# Side-chain changes in a nanobody against a PadR regulator

The target is a DNA-binding transcriptional regulator of the PadR family.

Target sequence: MEINTQVLKGYIDTIILSLLNEGEMYGYQLANAVWERTGGNFELKEGTMYLSLKRLQANGFIESYWGGNEGGGARRKYYYILDSGKKLYDDKVKEWRLVKSLLDTFLKEGDDHDA

Starting nanobody, numbered sequentially rather than by an antibody scheme: QVQLVETGGGLVQPGGSLRLSCTASGFTSNYNAMHWVRQAPGKGLEWLSGINWDSDTIFYADSVKGRFTISRDNAKNTLYLQMNSLQPDDTAVYFCAKGRSVARRDAFDYWGQGTQVTVSS

Backbone model:
Amino acid sequence: MEINTQVLKGYIDTIILSLLNEGEMYGYQLANAVWERTGGNFELKEGTMYLSLKRLQANGFIESYWGGNEGGGARRKYYYILDSGKKLYDDKVKEWRLVKSLLDTFLKEGDDHDA
Amino acid sequence: QVQLVETGGGLVQPGGSLRLSCTASGFTSNYNAMHWVRQAPGKGLEWLSGINWDSDTIFYADSVKGRFTISRDNAKNTLYLQMNSLQPDDTAVYFCAKGRSVARRDAFDYWGQGTQVTVSS
């Protein structure tokens, strides 16, 4: 069963920030990390990923630099989290906990349907 | 517990060489940037060099470019600084530091205790 990507739309920025909390990464590394950590259940499409990175950088949550200065070939663009990005991540985790708590009031596991 | 431990400092004659090592432990992430910073007697901190986790991006301060070489061995969680053509003004305490990015040279999350390097005849 595939998850509807519209459900995750509001959390793409937060997922990327969670990865960048682990250290600086380039685009392929980020996309691969999402694929591997979800056990192959979610692919972060390149277009969606770069739109999120652009938005996060424009809003001052992350920064970037061009790497690969020792090899000369194709250069990798590395992204790293700023303090404002760490705060945004923390705030989004708090928001998620509230949303989960609210939804748990109404969404129940199992088929217990007594009146 | 996060720790950075420098070794390899000592006394050396002008023109000599030393290799510093920094062993990292207690970190939960492999995507860190590592840096060398020194403090000469009575001076402020001077950033020397940085290397990203993949070793494909390396920067040097002009004062050490061509004489010092940074490298890392991620399997051993060890950072190295090969210092050649040492001169008396290289005398300092040398620190390794862990930061968020090789592009950030002025803010580090973790520091080692430092190792003394003394260059004198």

Every structure described here, and every gain, loss or unchanged result, is a computational estimate rather than a measurement.

Design 1. The nanobody receives N52->R in CDR2 and S101->I in CDR3, and underperforms the starting design in silico by a wide margin. In the parent, binder N52 only grazes target E24, Y65 and Y78, while binder S101 hydrogen bonds to target E24 and rests against Y80. The variant cannot be placed reliably on the target. Arginine is much longer than asparagine and isoleucine lacks serine's hydroxyl, so either change could be responsible.

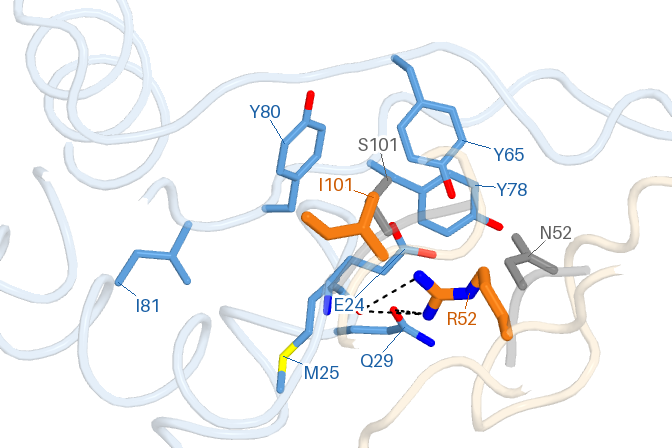
N52->R and S101->I, with old side chains in gray, new ones in orange and target residues, including E24, Y65, Y78 and Y80, in blue. Throughout, dashed lines are the polar contacts of just the one model drawn; the text goes by what most predictions agree on, which may be fewer bonds.

Design 2. With S29->M in CDR1, the design is far inferior by the score. The parent's serine lies against target E22 and hydrogen bonds to its backbone. Methionine is larger and has no hydroxyl, which may explain the loss, but there is no trustworthy model of the new complex to confirm it.

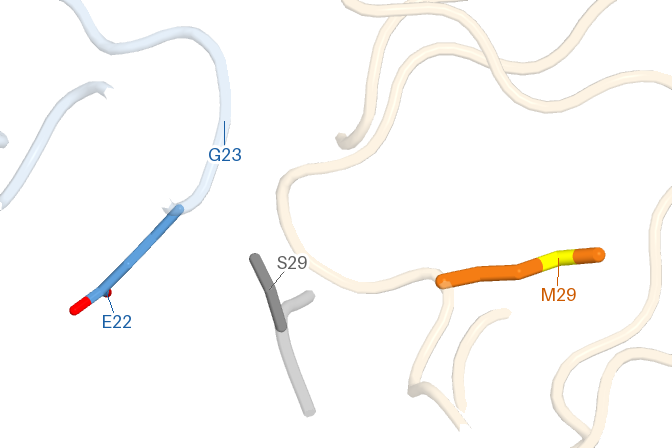
S29->M laid onto the parent's pose, beside target E22 and G23.

Design 3. The single change N52->D heavily underperforms the parent in silico. Aspartate is about the size of asparagine, but it brings a negative charge close to target E24. Repulsion is a plausible cause, although the variant's position on the target is too uncertain to show it.

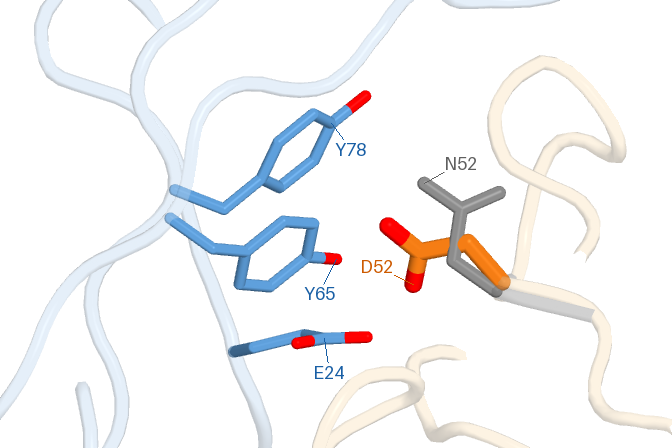
N52->D laid onto the parent's pose, with target E24, Y65 and Y78.

Design 4. Y31->T in CDR1 leaves the design far inferior by the score. The parent's tyrosine spreads over target E22, G23, M25 and Q29, and its backbone hydrogen bonds to that of target E24. Threonine could in principle keep the backbone bond but covers much less surface. No dependable binding mode emerges, suggesting that this parent relies on the ring.

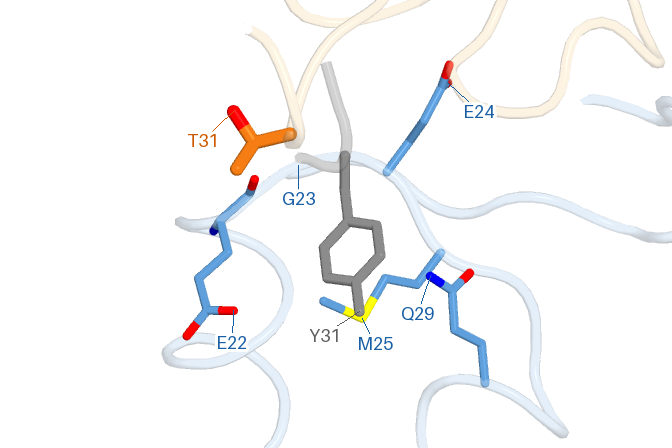
Y31->T overlaid on the parent's pose, with target E22, G23, E24, M25 and Q29.

Design 5. Combining Y31->N with N52->I gives a design that greatly underperforms in silico. Binder position 31 again loses the ring that lay against target M25 and its neighbours, while position 52 becomes hydrophobic near target E24. The complex is not predicted with confidence, and the two effects cannot be separated. The starting design remains the parent.

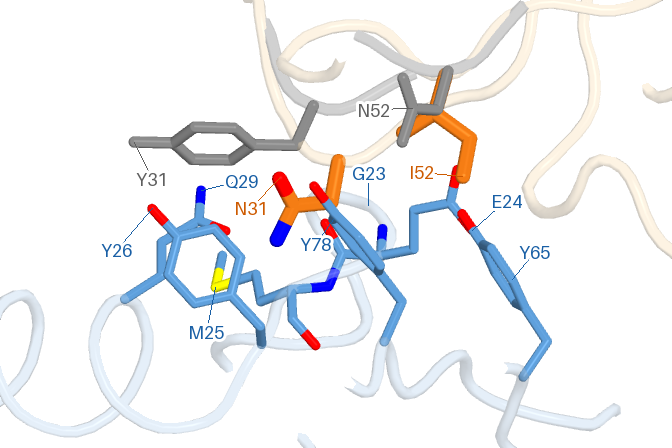
Y31->N and N52->I overlaid on the parent's pose, with target residues including E24, M25, Q29, Y65 and Y78.

Design 6. W53->Q and D54->F, both in CDR2, together outperform the parent in silico. Where binder W53 leaned on target Q29, Q53 forms a hydrogen bond with it. Binder D54 had a salt bridge to target R76, and F54 instead lies against target Y26, R76 and Y78. Tyrosine rings and the flat end of an arginine are natural partners for an aromatic side chain, though neither change can be credited alone. Elsewhere, binder K98 and R100 gain hydrogen bonds to the target backbone at E22 and E24 respectively, while binder S29 lets go of target E22 and binder Y31 of target G23. Both changes are carried forward.

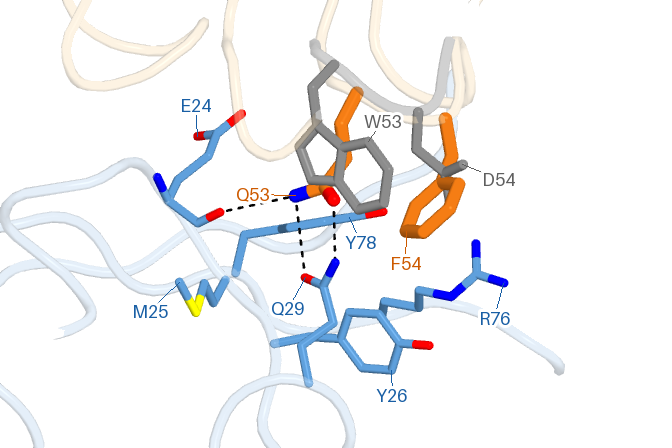
W53->Q and D54->F, with target residues including Y26, Q29, R76 and Y78.

Design 7. R100->K and S101->I in CDR3 make a design that is far inferior to the new parent by the score. Binder R100 had a backbone hydrogen bond with target E24 and a salt bridge to D83, while lying against the like-charged K86. Binder S101 engaged target E24 and Y80. Lysine keeps the positive charge and isoleucine removes a hydroxyl, but with no reliable structure for the variant, this pair alone cannot show which change matters.

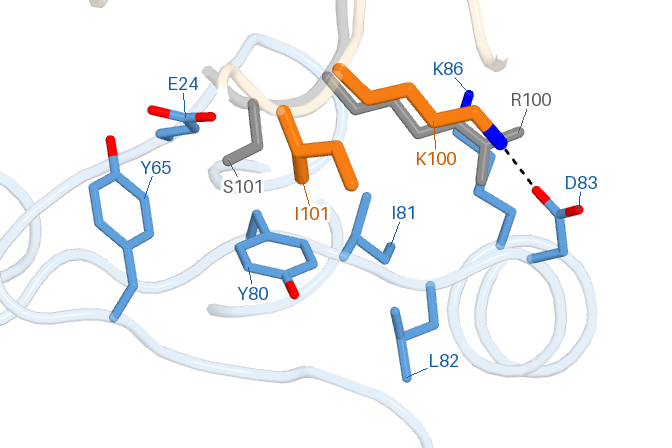
R100->K and S101->I, with target residues including E24, Y80, D83 and K86.

Design 8. R100->K on its own is superior to the parent by the score. The lysine keeps the backbone bond to target E24, gives up the D83 salt bridge and no longer sits against target K86. It now hydrogen bonds to both the side chain and the backbone of target N21 and touches I81, while binder R104 gains a hydrogen bond to the I81 backbone. The new bonds and reduced charge repulsion probably account for the gain, and this design becomes the parent. It differs from design 7 only at position 101, which traces that loss to S101->I and suggests that the serine's bond to target E24 is important.

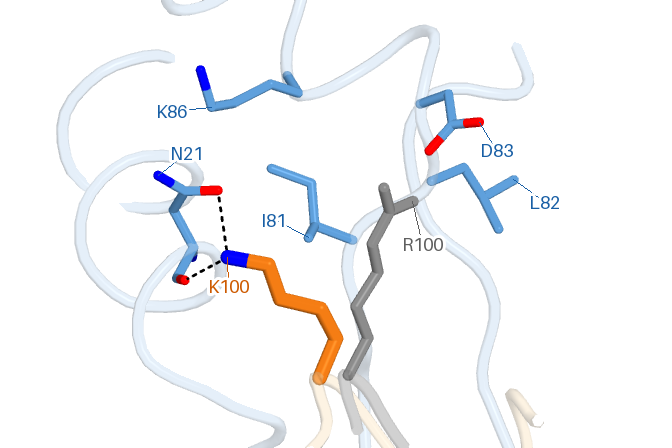
R100->K, with target N21, I81, L82, D83 and K86.

Design 9. After D56->G in CDR2, the design underperforms sharply in silico. The aspartate nestled against target G67, G68 and Y78, hydrogen bonded to G68 and Y78, and formed a salt bridge with R76. Glycine merely brushes target G68 and E70. Other contacts go too, including binder Q53's bond to target Q29 and binder F54's contact with target R76, so D56 appears to anchor the whole loop.

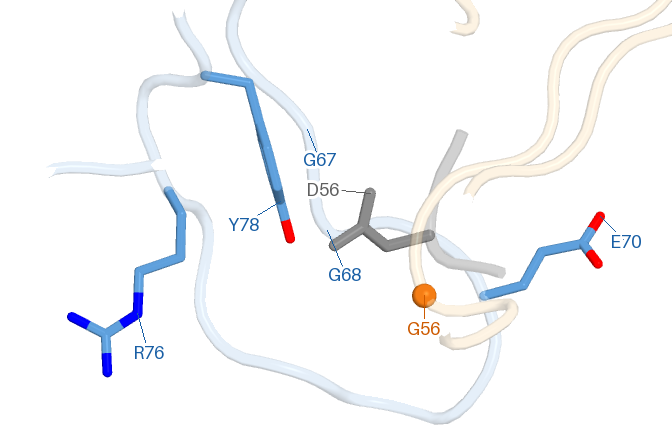
D56->G, with target G67, G68, E70, R76 and Y78.

Design 10. V102->I in CDR3 is inferior to the parent by the score. Both residues touch target Y65 and make a hydrogen bond from their backbone to target E24. Isoleucine adds a carbon without gaining a partner, and the contacts do not explain the drop.

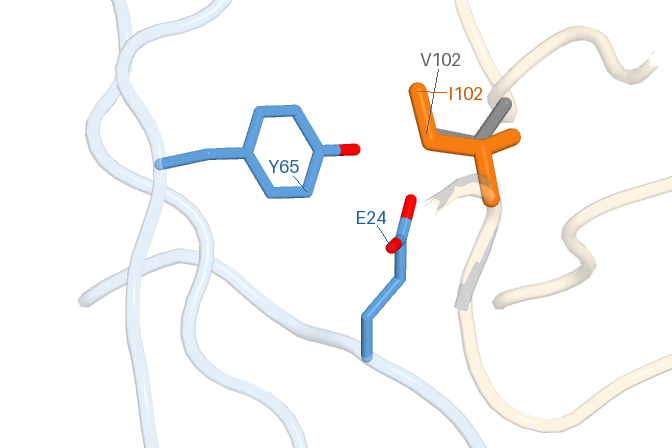
V102->I, with target E24 and Y65.

Design 11. The design carrying F54->E underperforms the parent in silico. The phenylalanine lay against target Y26 and R76, whereas glutamate makes a salt bridge to R76 and a hydrogen bond to target Q29. Meanwhile binder Q53 loses its own bond to Q29, and binder K100 loses its bond to the side chain of target N21. An aromatic ring seems to suit this spot better than a complementary charge, perhaps because it covers Y26 without competing for Q29.

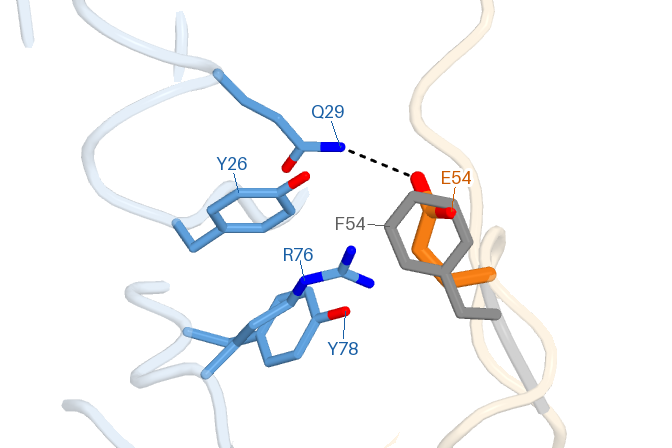
F54->E, with target Y26, Q29, R76 and Y78.

Design 12. Pairing Q53->H with R104->G proves far inferior by the score. Binder Q53 had its hydrogen bond to target Q29, and binder R104 lay along target Y80, bonded to the I81 backbone and formed a salt bridge with D83. Neither replacement holds a lasting contact. New backbone bonds from binder D56 to target N69 and E70 evidently do not compensate, and the loss cannot be assigned to one change.

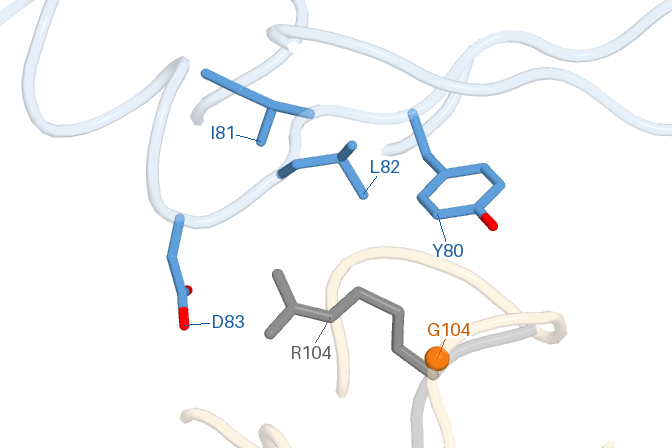
R104->G, with target Y80, I81, L82 and D83.

Design 13. N52->I, this time alone, underperforms by a large margin in silico. In the current parent, binder N52 hydrogen bonds to target Y65. Isoleucine cannot do so and settles against target Y78, while binder D56 loses its close fit against target G67 and Y78 and binder F54 loses target R76. The branched side chain may be crowding its neighbours as well as removing a bond.

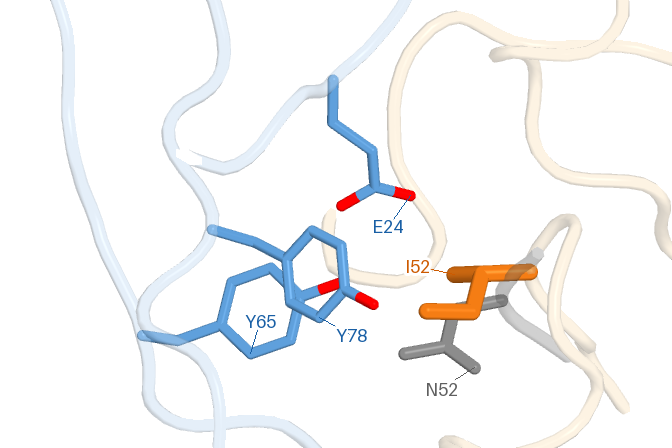
N52->I, with target E24, Y65 and Y78.

Design 14. With F54->Q and V102->N, the design is far inferior by the score. Two hydrophobic side chains turn polar, giving up their contacts with target Y26, R76 and Y65, and the nanobody shifts on the target. Binder Q54 finds no stable partner, and the backbone of N102 bonds to target N41 instead of E24. One or both of the original residues probably help to fix the orientation.

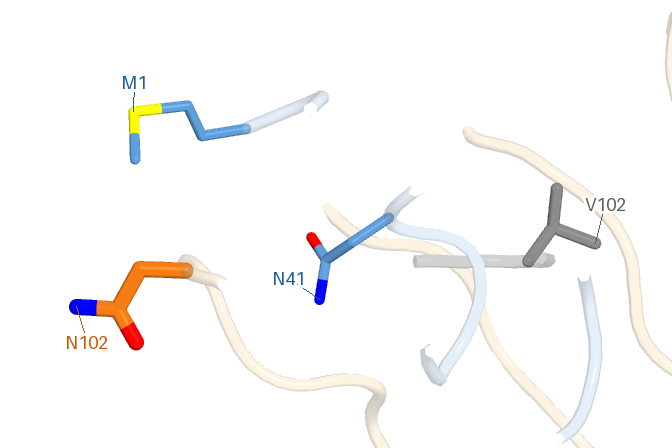
V102->N, with the parent laid onto the new pose beside target M1 and N41.

Design 15. N52->Y strongly underperforms the parent in silico. A large ring replaces the amide that bonded to target Y65, and no convincing placement is found. Together with the aspartate and isoleucine results, this suggests that binder position 52 needs to be compact, polar and uncharged.

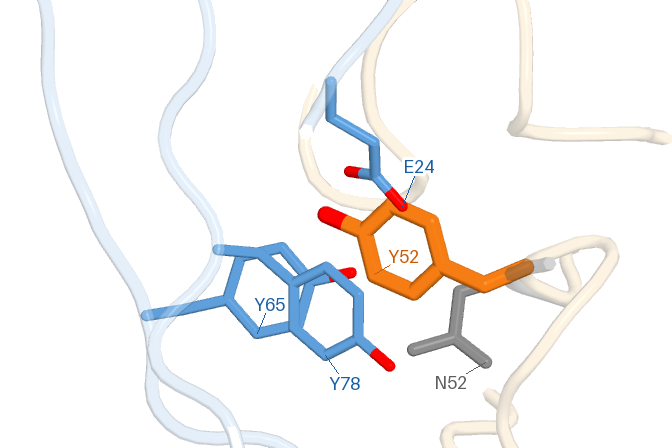
N52->Y laid onto the parent's pose, with target E24, Y65 and Y78.

Design 16. K100->H and R104->H together are far inferior to the parent by the score. Binder H100 keeps the bonds to the backbones of target N21 and E24 and touches N21, I81 and K86, but loses the bond to the N21 side chain. Binder H104 still meets target Y80, without the I81 hydrogen bond or the D83 salt bridge. Histidine is shorter and mostly neutral, so lost reach and charge are likely causes, though each change's share is unknown.

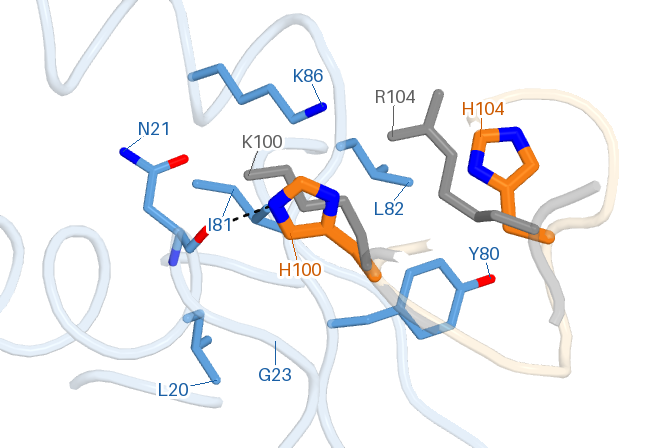
K100->H and R104->H, with target residues including N21, Y80, I81 and K86.

The best overall is design 8, which carries W53->Q, D54->F and R100->K. It is far superior to the starting nanobody by the score, and its interface is predicted with confidence.

Final sequence: QVQLVETGGGLVQPGGSLRLSCTASGFTSNYNAMHWVRQAPGKGLEWLSGINQFSDTIFYADSVKGRFTISRDNAKNTLYLQMNSLQPDDTAVYFCAKGKSVARRDAFDYWGQGTQVTVSS

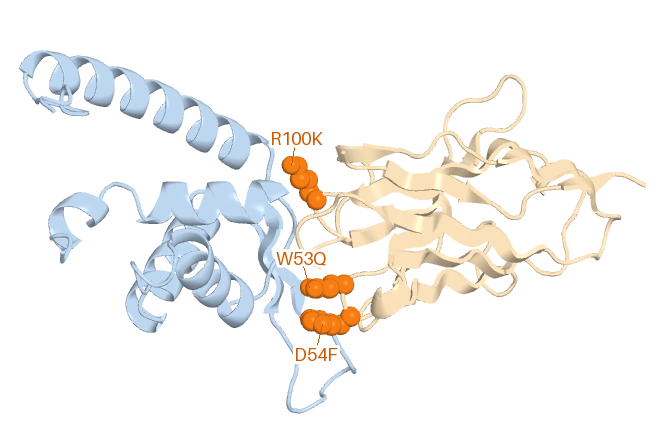
The final complex, with the target in pale blue, the nanobody in pale orange and the side chains changed from the start as orange spheres.

The predictions favor an interface carried by CDR2 and CDR3. In CDR2, they favor a small neutral amide at 52 for target Y65, and aspartate at 56 to tie together target G68, R76 and Y78. Glutamine at 53, bonded to target Q29, and phenylalanine at 54, against target Y26 and R76, help as a pair, and the ring at 54 is preferred to glutamate.

In CDR3, they favor lysine at 100 reaching target N21, serine at 101 bonded to target E24, and valine at 102 against target Y65. Arginine at 104 spans target Y80, I81 and D83 and looks worth keeping, although it is never changed alone.

The changes to avoid, by these predictions, are charge, bulk or hydrophobicity at binder position 52, removal of the side chain at 56, and isoleucine at 101 or 102. In CDR1, S29 and Y31 are also best left in place, though that evidence comes only from the starting design.